Designing a nanobody against a bacterial GIY-YIG domain-containing protein

This site asks a binder to cover exposed aromatic rings while also satisfying the lysines, side-chain amides and backbone groups around them. Burying a ring is generally favorable, but burying a polar group without a partner has a cost. The surface is mostly helical, with contributions from a strand and loops. Every structure here, and every gain, loss or tie, is a computed estimate rather than a measurement.

The target sequence: MPYIYILECADGAYYVGSTWDLEKRIWEHNNGLGANFTRKRLPVRLVHSEYSDEVSVAFAREKQVQGWSRAKKKALIEGRWGHLPGLARGSRPAK

The starting nanobody: EVQLVESGGGLVQAGGSLRLSCVASGISLSDTILAWYRQPPGNERDWVATIKGDLVVPADSVKGRFTVSRDNAKNTLYLQMNSLEPEDTATYYCWDEDNDIWGQGTLVTVSS

In silico complex, binder last:
């Protein structure tokens, strides 16, 4: 059951991926076991996730979001953040 | 250092065909996930197809018309585009997913 996720890297760049296990995958990224892109930009943090119970749908969604500009990815992050207050409180830095 | 260079774009009439090339350096194509994307004028980049090893997954919009192949000896990824239509007009990009490296793109214009 794949999750589609967006990480914010240390330099502010976004990384889009998918996984069966969000917690394990984020740990892998932060321990250098993720993609080359994130390995060069540690630490990373989760800023957005979506769940799909259809693998083919999740794959296509991942590929769609990966092609978006940074501005469109940011808009997705901020819109979802506004609809999930509990997640936003736990996930954002600076407090 | 990873570099991707696309070529083969140009002007073609609707119904025509074109083959794009993406030459990679600094990586082996067999060791990474590669994709073709396209960016129509004024739009976000749209997914075209992904290749990992021998597995090719095309987007529904191009399935049956576009074919992806590679030549590992030349470290080159190909996109064969058939039955082209004006809505296929875009800049086509090759993308290395693991390193998040994009090529410069090659413009395909399909006239009606």
């Amino acid at each position: 059951m794949p999750y589609i996720y967006i990480l914010e890297c240390a330099d502010g760049a976004y990384y889009v991926g998918s996984t069966w296990d969000l917690e394990k995958r984020i740990w892998e990224h932060n321990n250098g076991l993720g993609a080359n892109f994130t390995r060069k930009r540690l630490p990373v943090r989760l800023v957005h996730s979506e769940y799909s119970d259809e693998v083919s749908v999740a794959f296509a969604r991942e590929k769609q979001v990966q092609g978006w500009s940074r501005a469109k990815k940011k808009a997705l992050i901020e819109g979802r953040w506004g609809h999930l207050p509990g997640l936003a409180r736990g996930s954002r830095p600076a407090k | 250092e990873v570099q991707l260079v696309e070529s083969g774009g140009g002007l073609v009439q609707a119904g025509g065909s074109l083959r794009l090339s993406c030459v990679a350096s600094g990586i082996s194509l067999s060791d990474t996930i590669l994709a073709w994307y396209r960016q129509p004028p004024g739009n976000e980049r749209d997914w075209v197809a992904t290749i990992k090893g021998d597995l090719v997954v095309p987007a529904d919009s191009v399935k049956g018309r576009f074919t992806v192949s590679r030549d590992n000896a030349k470290n080159t990824l190909y996109l064969q585009m058939n039955s082209l239509e004006p809505e296929d007009t875009a800049t086509y990009y090759c993308w290395d997913e693991d390193n998040d490296i994009w090529g410069q793109g090659t413009l395909v214009t399909v006239s009606s």

Numbering runs sequentially along each chain, with no antibody scheme. The binder's framework residues Y37, E44, R45 and W47 meet the target between F59 and K72, while its CDR3 loop reaches the target's N36, F37, K63 and Q66. Each candidate is made from, and compared with, the running best, initially this starting design. All edits are to the binder.

Problem: Is the predicted interaction with the target likely to be reinforced by D100->T in CDR3?

Solution: No, it is likely undermined. Threonine still rests against the target's F37, and the binder's W102 gains contact with target G67. However, the binder's D98 loses its contact with target A35 and hydrogen bonds to N36. Removing the acid may unsettle the neighboring loop residues.

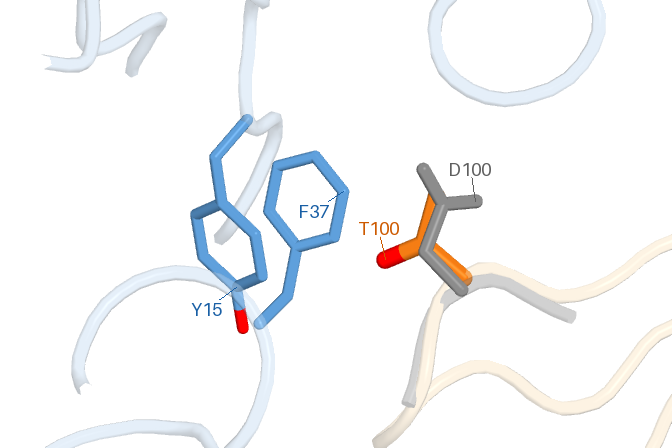
D100->T near the target's Y15 and F37, with the old side chain gray, the new one orange and target residues blue. Each close-up shows one of several predicted models, with close polar atoms joined by dashes; only those that persist from model to model count as bonds in the text.

Problem: How would D98->M with N99->M, both in CDR3, change the binder's modelled engagement with the target?

Solution: It weakens engagement greatly, leaving no reliable binding position. Both original residues hydrogen-bond to the target's N36, and D98 also pairs its backbone with those of N36 and F37. Methionine side chains are poor partners for an amide, though the individual effects cannot be separated.

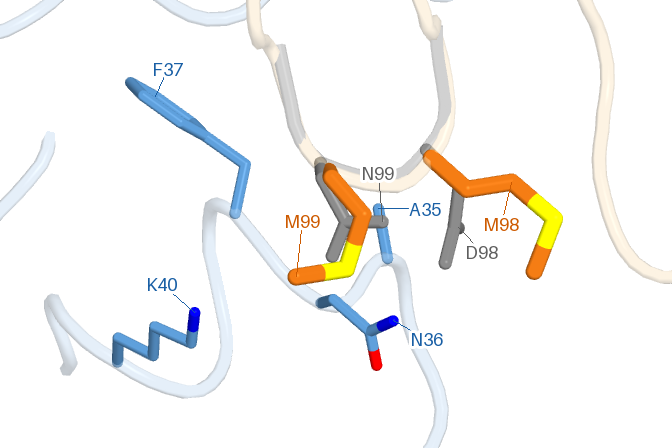
D98->M and N99->M, overlaid on the earlier pose, near target A35, N36 and F37.

Problem: Predicted gain, loss or no change from D100->F?

Solution: A large loss. Phenylalanine keeps the contact with the target's F37, but the binder's D98 again loses its contact with A35 and its backbone bond to N36. An aromatic neighbor evidently does not guarantee that a ring will suit this position.

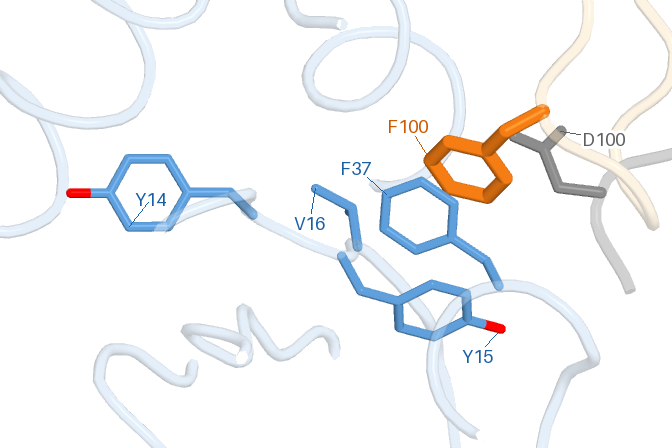
D100->F near target Y15, V16 and F37.

Problem: Is the variant with V57->F in CDR2 and D98->T expected to keep, gain or lose binding?

Solution: It is likely to keep it, and the running best stays. F57 lies against the target's F59, as valine does. T98 has no stable target contact, and the binder's N99 loses its hydrogen bond to N36. The larger ring might offset these losses, or threonine may simply be tolerated.

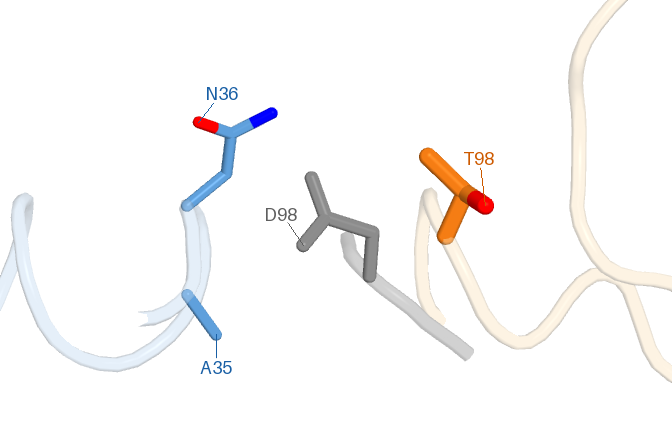
D98->T near target A35 and N36.

Problem: What does N99->R do to the binder's predicted affinity?

Solution: It lowers it sharply, and the complex can no longer be modelled with confidence. Asparagine touches and hydrogen-bonds to the target's N36. A long, positive arginine probably cannot reproduce that close pairing of amides.

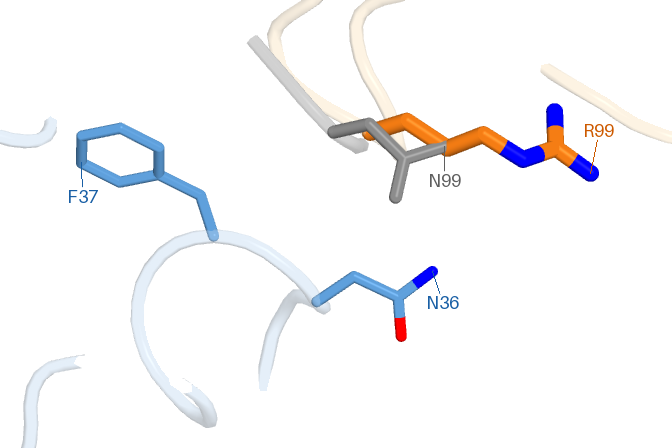
N99->R, overlaid on the earlier pose, near target N36 and F37.

Problem: Is the modelled interaction likely to be reinforced by E97->S with D98->A in CDR3?

Solution: No, it is likely badly undermined, with no trustworthy placement. E97 sits near the like-charged target E62, but forms a salt bridge with K63 and a hydrogen bond to Q66. D98 bonds to N36 and F37. Losing both acids probably costs more than relieving the repulsion returns.

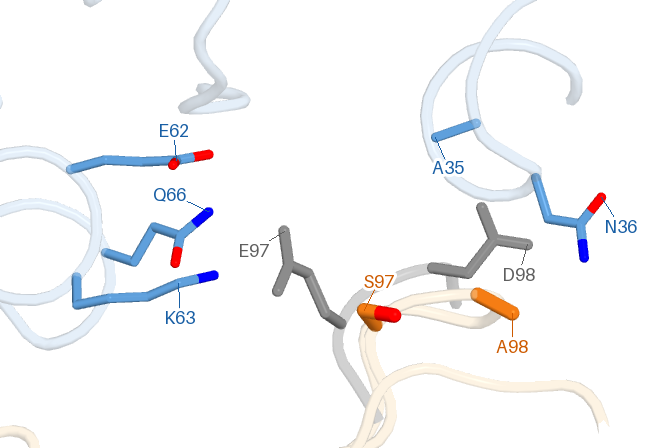
E97->S and D98->A, overlaid on the earlier pose, near target N36, E62, K63 and Q66.

Problem: How would D100->E change the binder's predicted engagement?

Solution: It strengthens engagement, and this candidate becomes the running best. Glutamate keeps the charge and adds a methylene, touching the target's Y15 as well as F37. The binder's E97 loses its bond to Q66, while W102 gains contact with G67. That last contact also appears with T100, so extra reach with the charge retained is the likelier explanation.

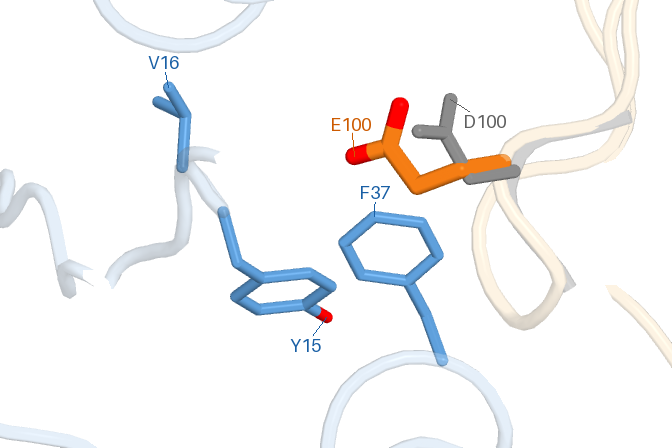
D100->E near target Y15, V16 and F37.

Problem: Predicted gain, loss or no change from E97->S with E100->D?

Solution: A large loss, and the binding position becomes uncertain. Serine cannot make E97's salt bridge with the target's K63, and aspartate reverses the edit that reaches Y15. Since the starting design has a well-defined pose with D100, suspicion falls mainly on S97.

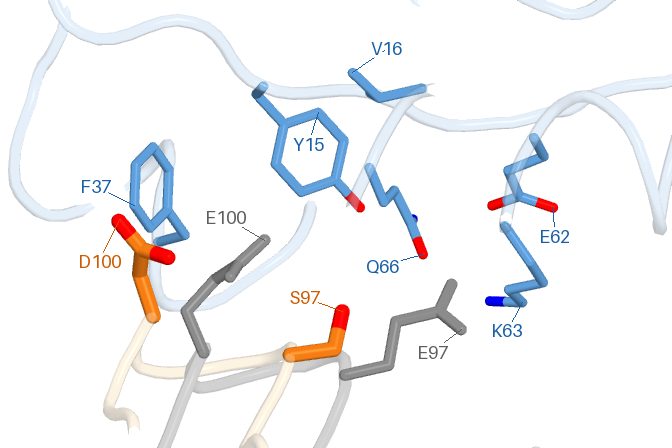
E97->S and E100->D near target Y15, F37, E62 and K63.

Problem: Is the T50->Y variant, edited in CDR2, expected to keep, gain or lose binding?

Solution: It is likely to lose binding. Threonine touches the target's F59, while tyrosine touches both F59 and K63. The contacts alone do not explain the loss, though the ring may be too bulky here.

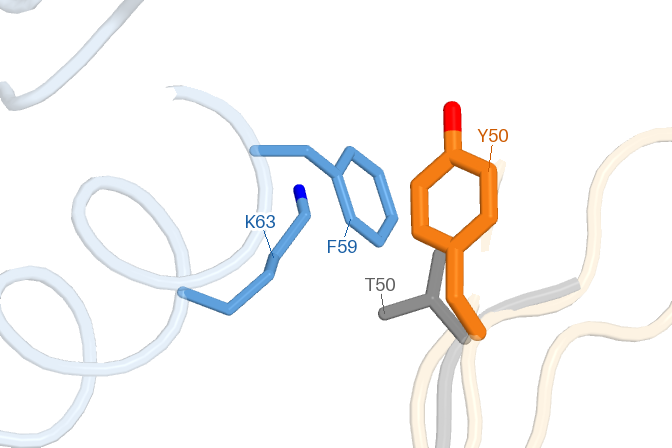
T50->Y near target F59 and K63.

Problem: What does E97->Y do to the predicted affinity?

Solution: It lowers it greatly, and no dependable pose emerges. Tyrosine removes the repulsion with the target's E62 but also the salt bridge to K63. This single edit suggests that the position needs glutamate's charge, its slim shape, or both.

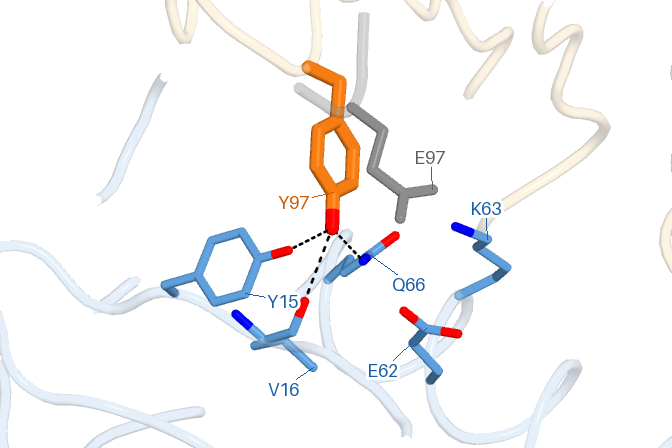
E97->Y near target E62, K63 and Q66.

Problem: Is the predicted interaction likely to be reinforced by W95->Q with N99->Q in CDR3?

Solution: No, it is likely severely undermined, and the binder's placement is unresolved. W95 lays a broad ring against the target's Q66, which glutamine cannot match. At 99, glutamine keeps the amide but lengthens the side chain, perhaps misaligning the bond to target N36. Either edit could be responsible.

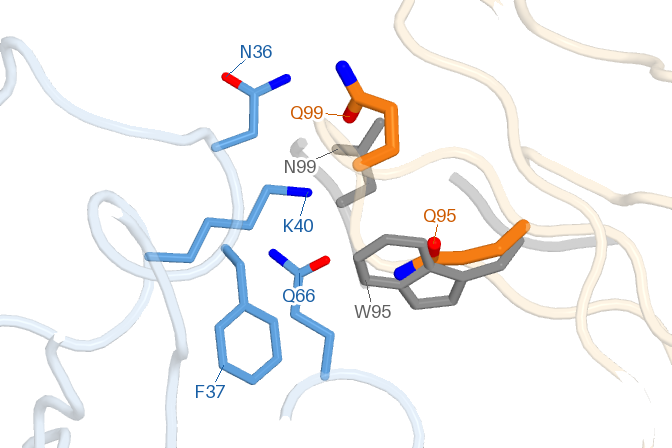
W95->Q and N99->Q, overlaid on the earlier pose, near target N36 and Q66.

Problem: How would T50->R with N99->G change the modelled engagement?

Solution: It weakens engagement greatly, with no credible docking arrangement. Arginine replaces a small residue touching the target's F59 and may bring positive charge near K63. Glycine removes the side chain that bonds to N36 and may loosen the loop. Their contributions cannot be told apart.

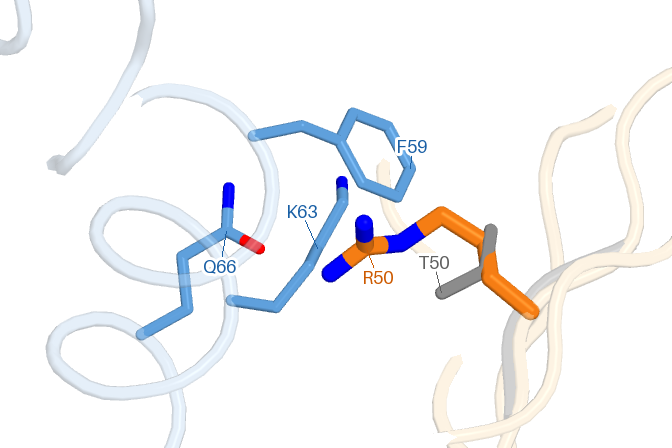
T50->R, overlaid on the earlier pose, near target F59, K63 and Q66.

Problem: Predicted gain, loss or no change from D98->W?

Solution: A large loss. Tryptophan keeps the backbone pairing with the target's N36 and F37 and extends its contacts to G34 and R39, but gives up aspartate's other hydrogen bonds to N36. Since the candidate with T98 also loses those bonds yet holds level, bulk may be part of the trouble.

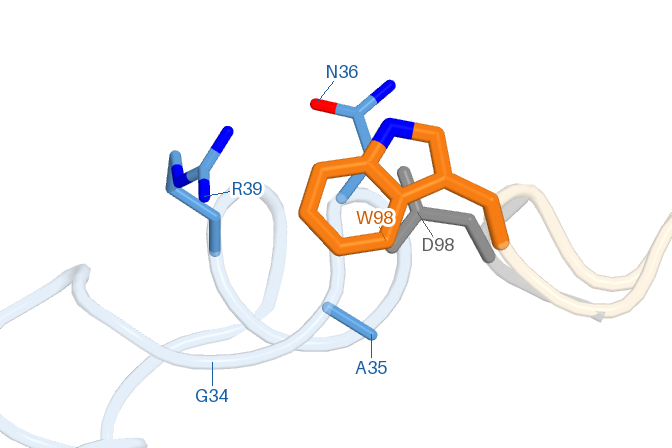
D98->W near target G34, A35, N36 and R39.

Problem: Is the I33->E variant, edited in CDR1, expected to keep, gain or lose binding?

Solution: It is likely to gain binding, and it becomes the running best. Isoleucine makes no lasting target contact, whereas glutamate forms a salt bridge with the target's K63. The binder's E97 gives up its own bridge to K63, escapes E62 and hydrogen-bonds to target Y15, while D98 loses contact with A35. The new acid seems to take over the lysine, freeing E97 for a more comfortable role.

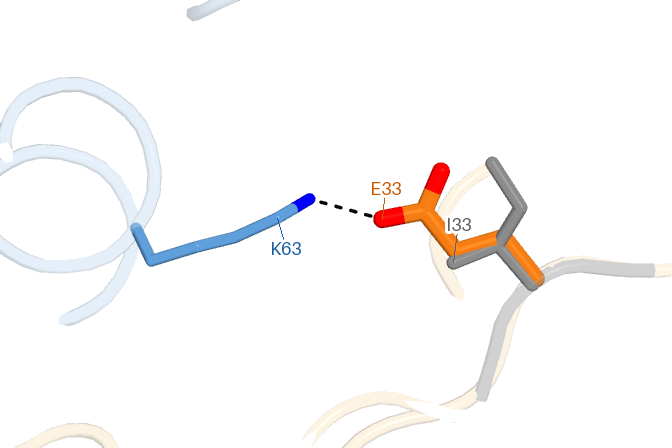
I33->E near target K63.

Problem: What do L29->I in CDR1 and T50->V do together to the predicted affinity?

Solution: They raise it, and both pass into the running best. Neither residue at 29 makes steady target contact. Valine swaps threonine's hydroxyl for a methyl and touches the target's K63 as well as F59. Tyrosine reaches the same partners and fares worse, so a compact nonpolar fit may be what counts, although an indirect effect of I29 cannot be excluded.

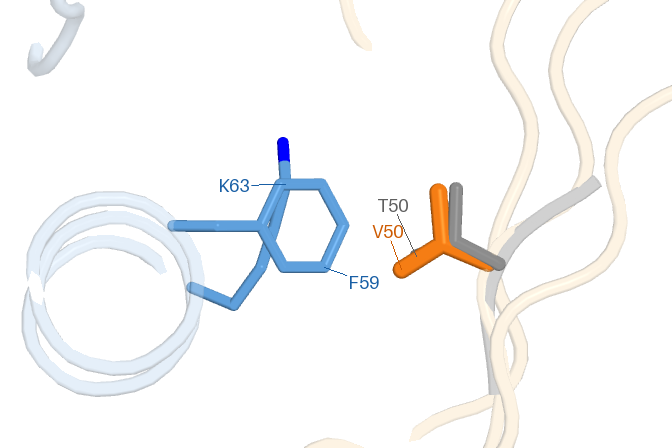
T50->V, with the old binder overlaid on the new pose, near target F59 and K63.

Problem: Is the modelled interaction likely to be reinforced by D98->W with E100->F?

Solution: No, it is likely heavily undermined, and the pose cannot be trusted. D98 bonds to the backbone of the target's N36 and F37, and E100 lies against Y15 and F37. Each ring has already fared badly alone, and together they probably disrupt this acidic stretch of CDR3.

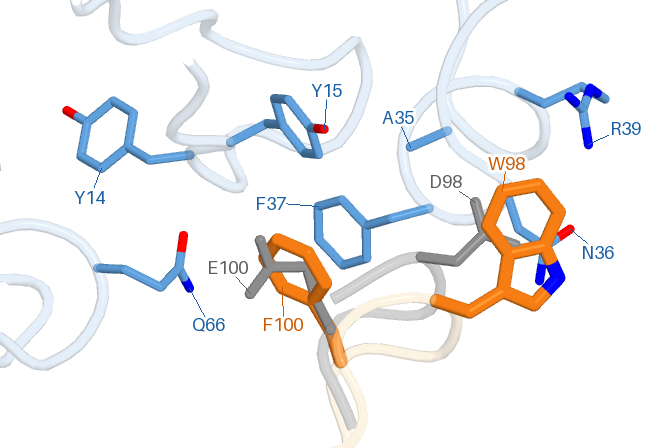
D98->W and E100->F near target Y15, N36, F37 and R39.

The overall best carries L29->I, I33->E, T50->V and D100->E. It is predicted to bind far better than the start, with a confidently modelled interface.

Its sequence: EVQLVESGGGLVQAGGSLRLSCVASGISISDTELAWYRQPPGNERDWVAVIKGDLVVPADSVKGRFTVSRDNAKNTLYLQMNSLEPEDTATYYCWDEDNEIWGQGTLVTVSS

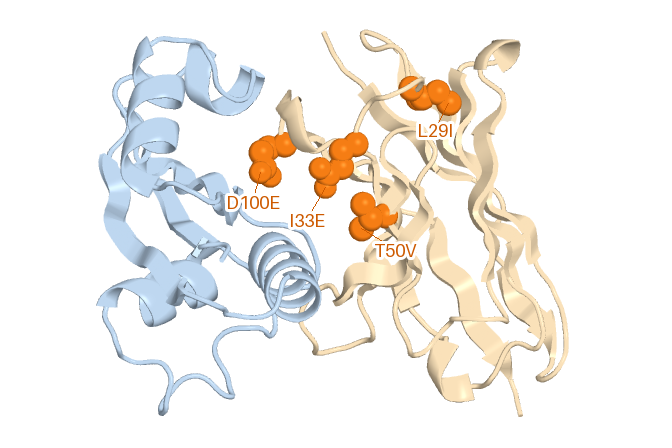
The final complex, with the target pale blue, the binder pale orange and side chains that differ from the start as orange spheres.

The predictions favor a binder with an acidic, polar CDR3. That means glutamates at 97 and 100 for the target's Y15 and F37, with aspartate at 98 and asparagine at 99 for N36 and the adjoining backbone. They also favor glutamate at 33 to pair with the target's K63, and a compact residue such as valine at 50 against F59.

The binder's Y37, E44, R45, W47 and W102 carry the rest of the interface along the target's F59 to K72, though none is edited here. W95 covers Q66, and V57 touches F59, where phenylalanine may be tolerated. The predictions argue against aromatic rings at 50, 97, 98 and 100, against arginine at 99, and against trading the loop's acids for added contact alone.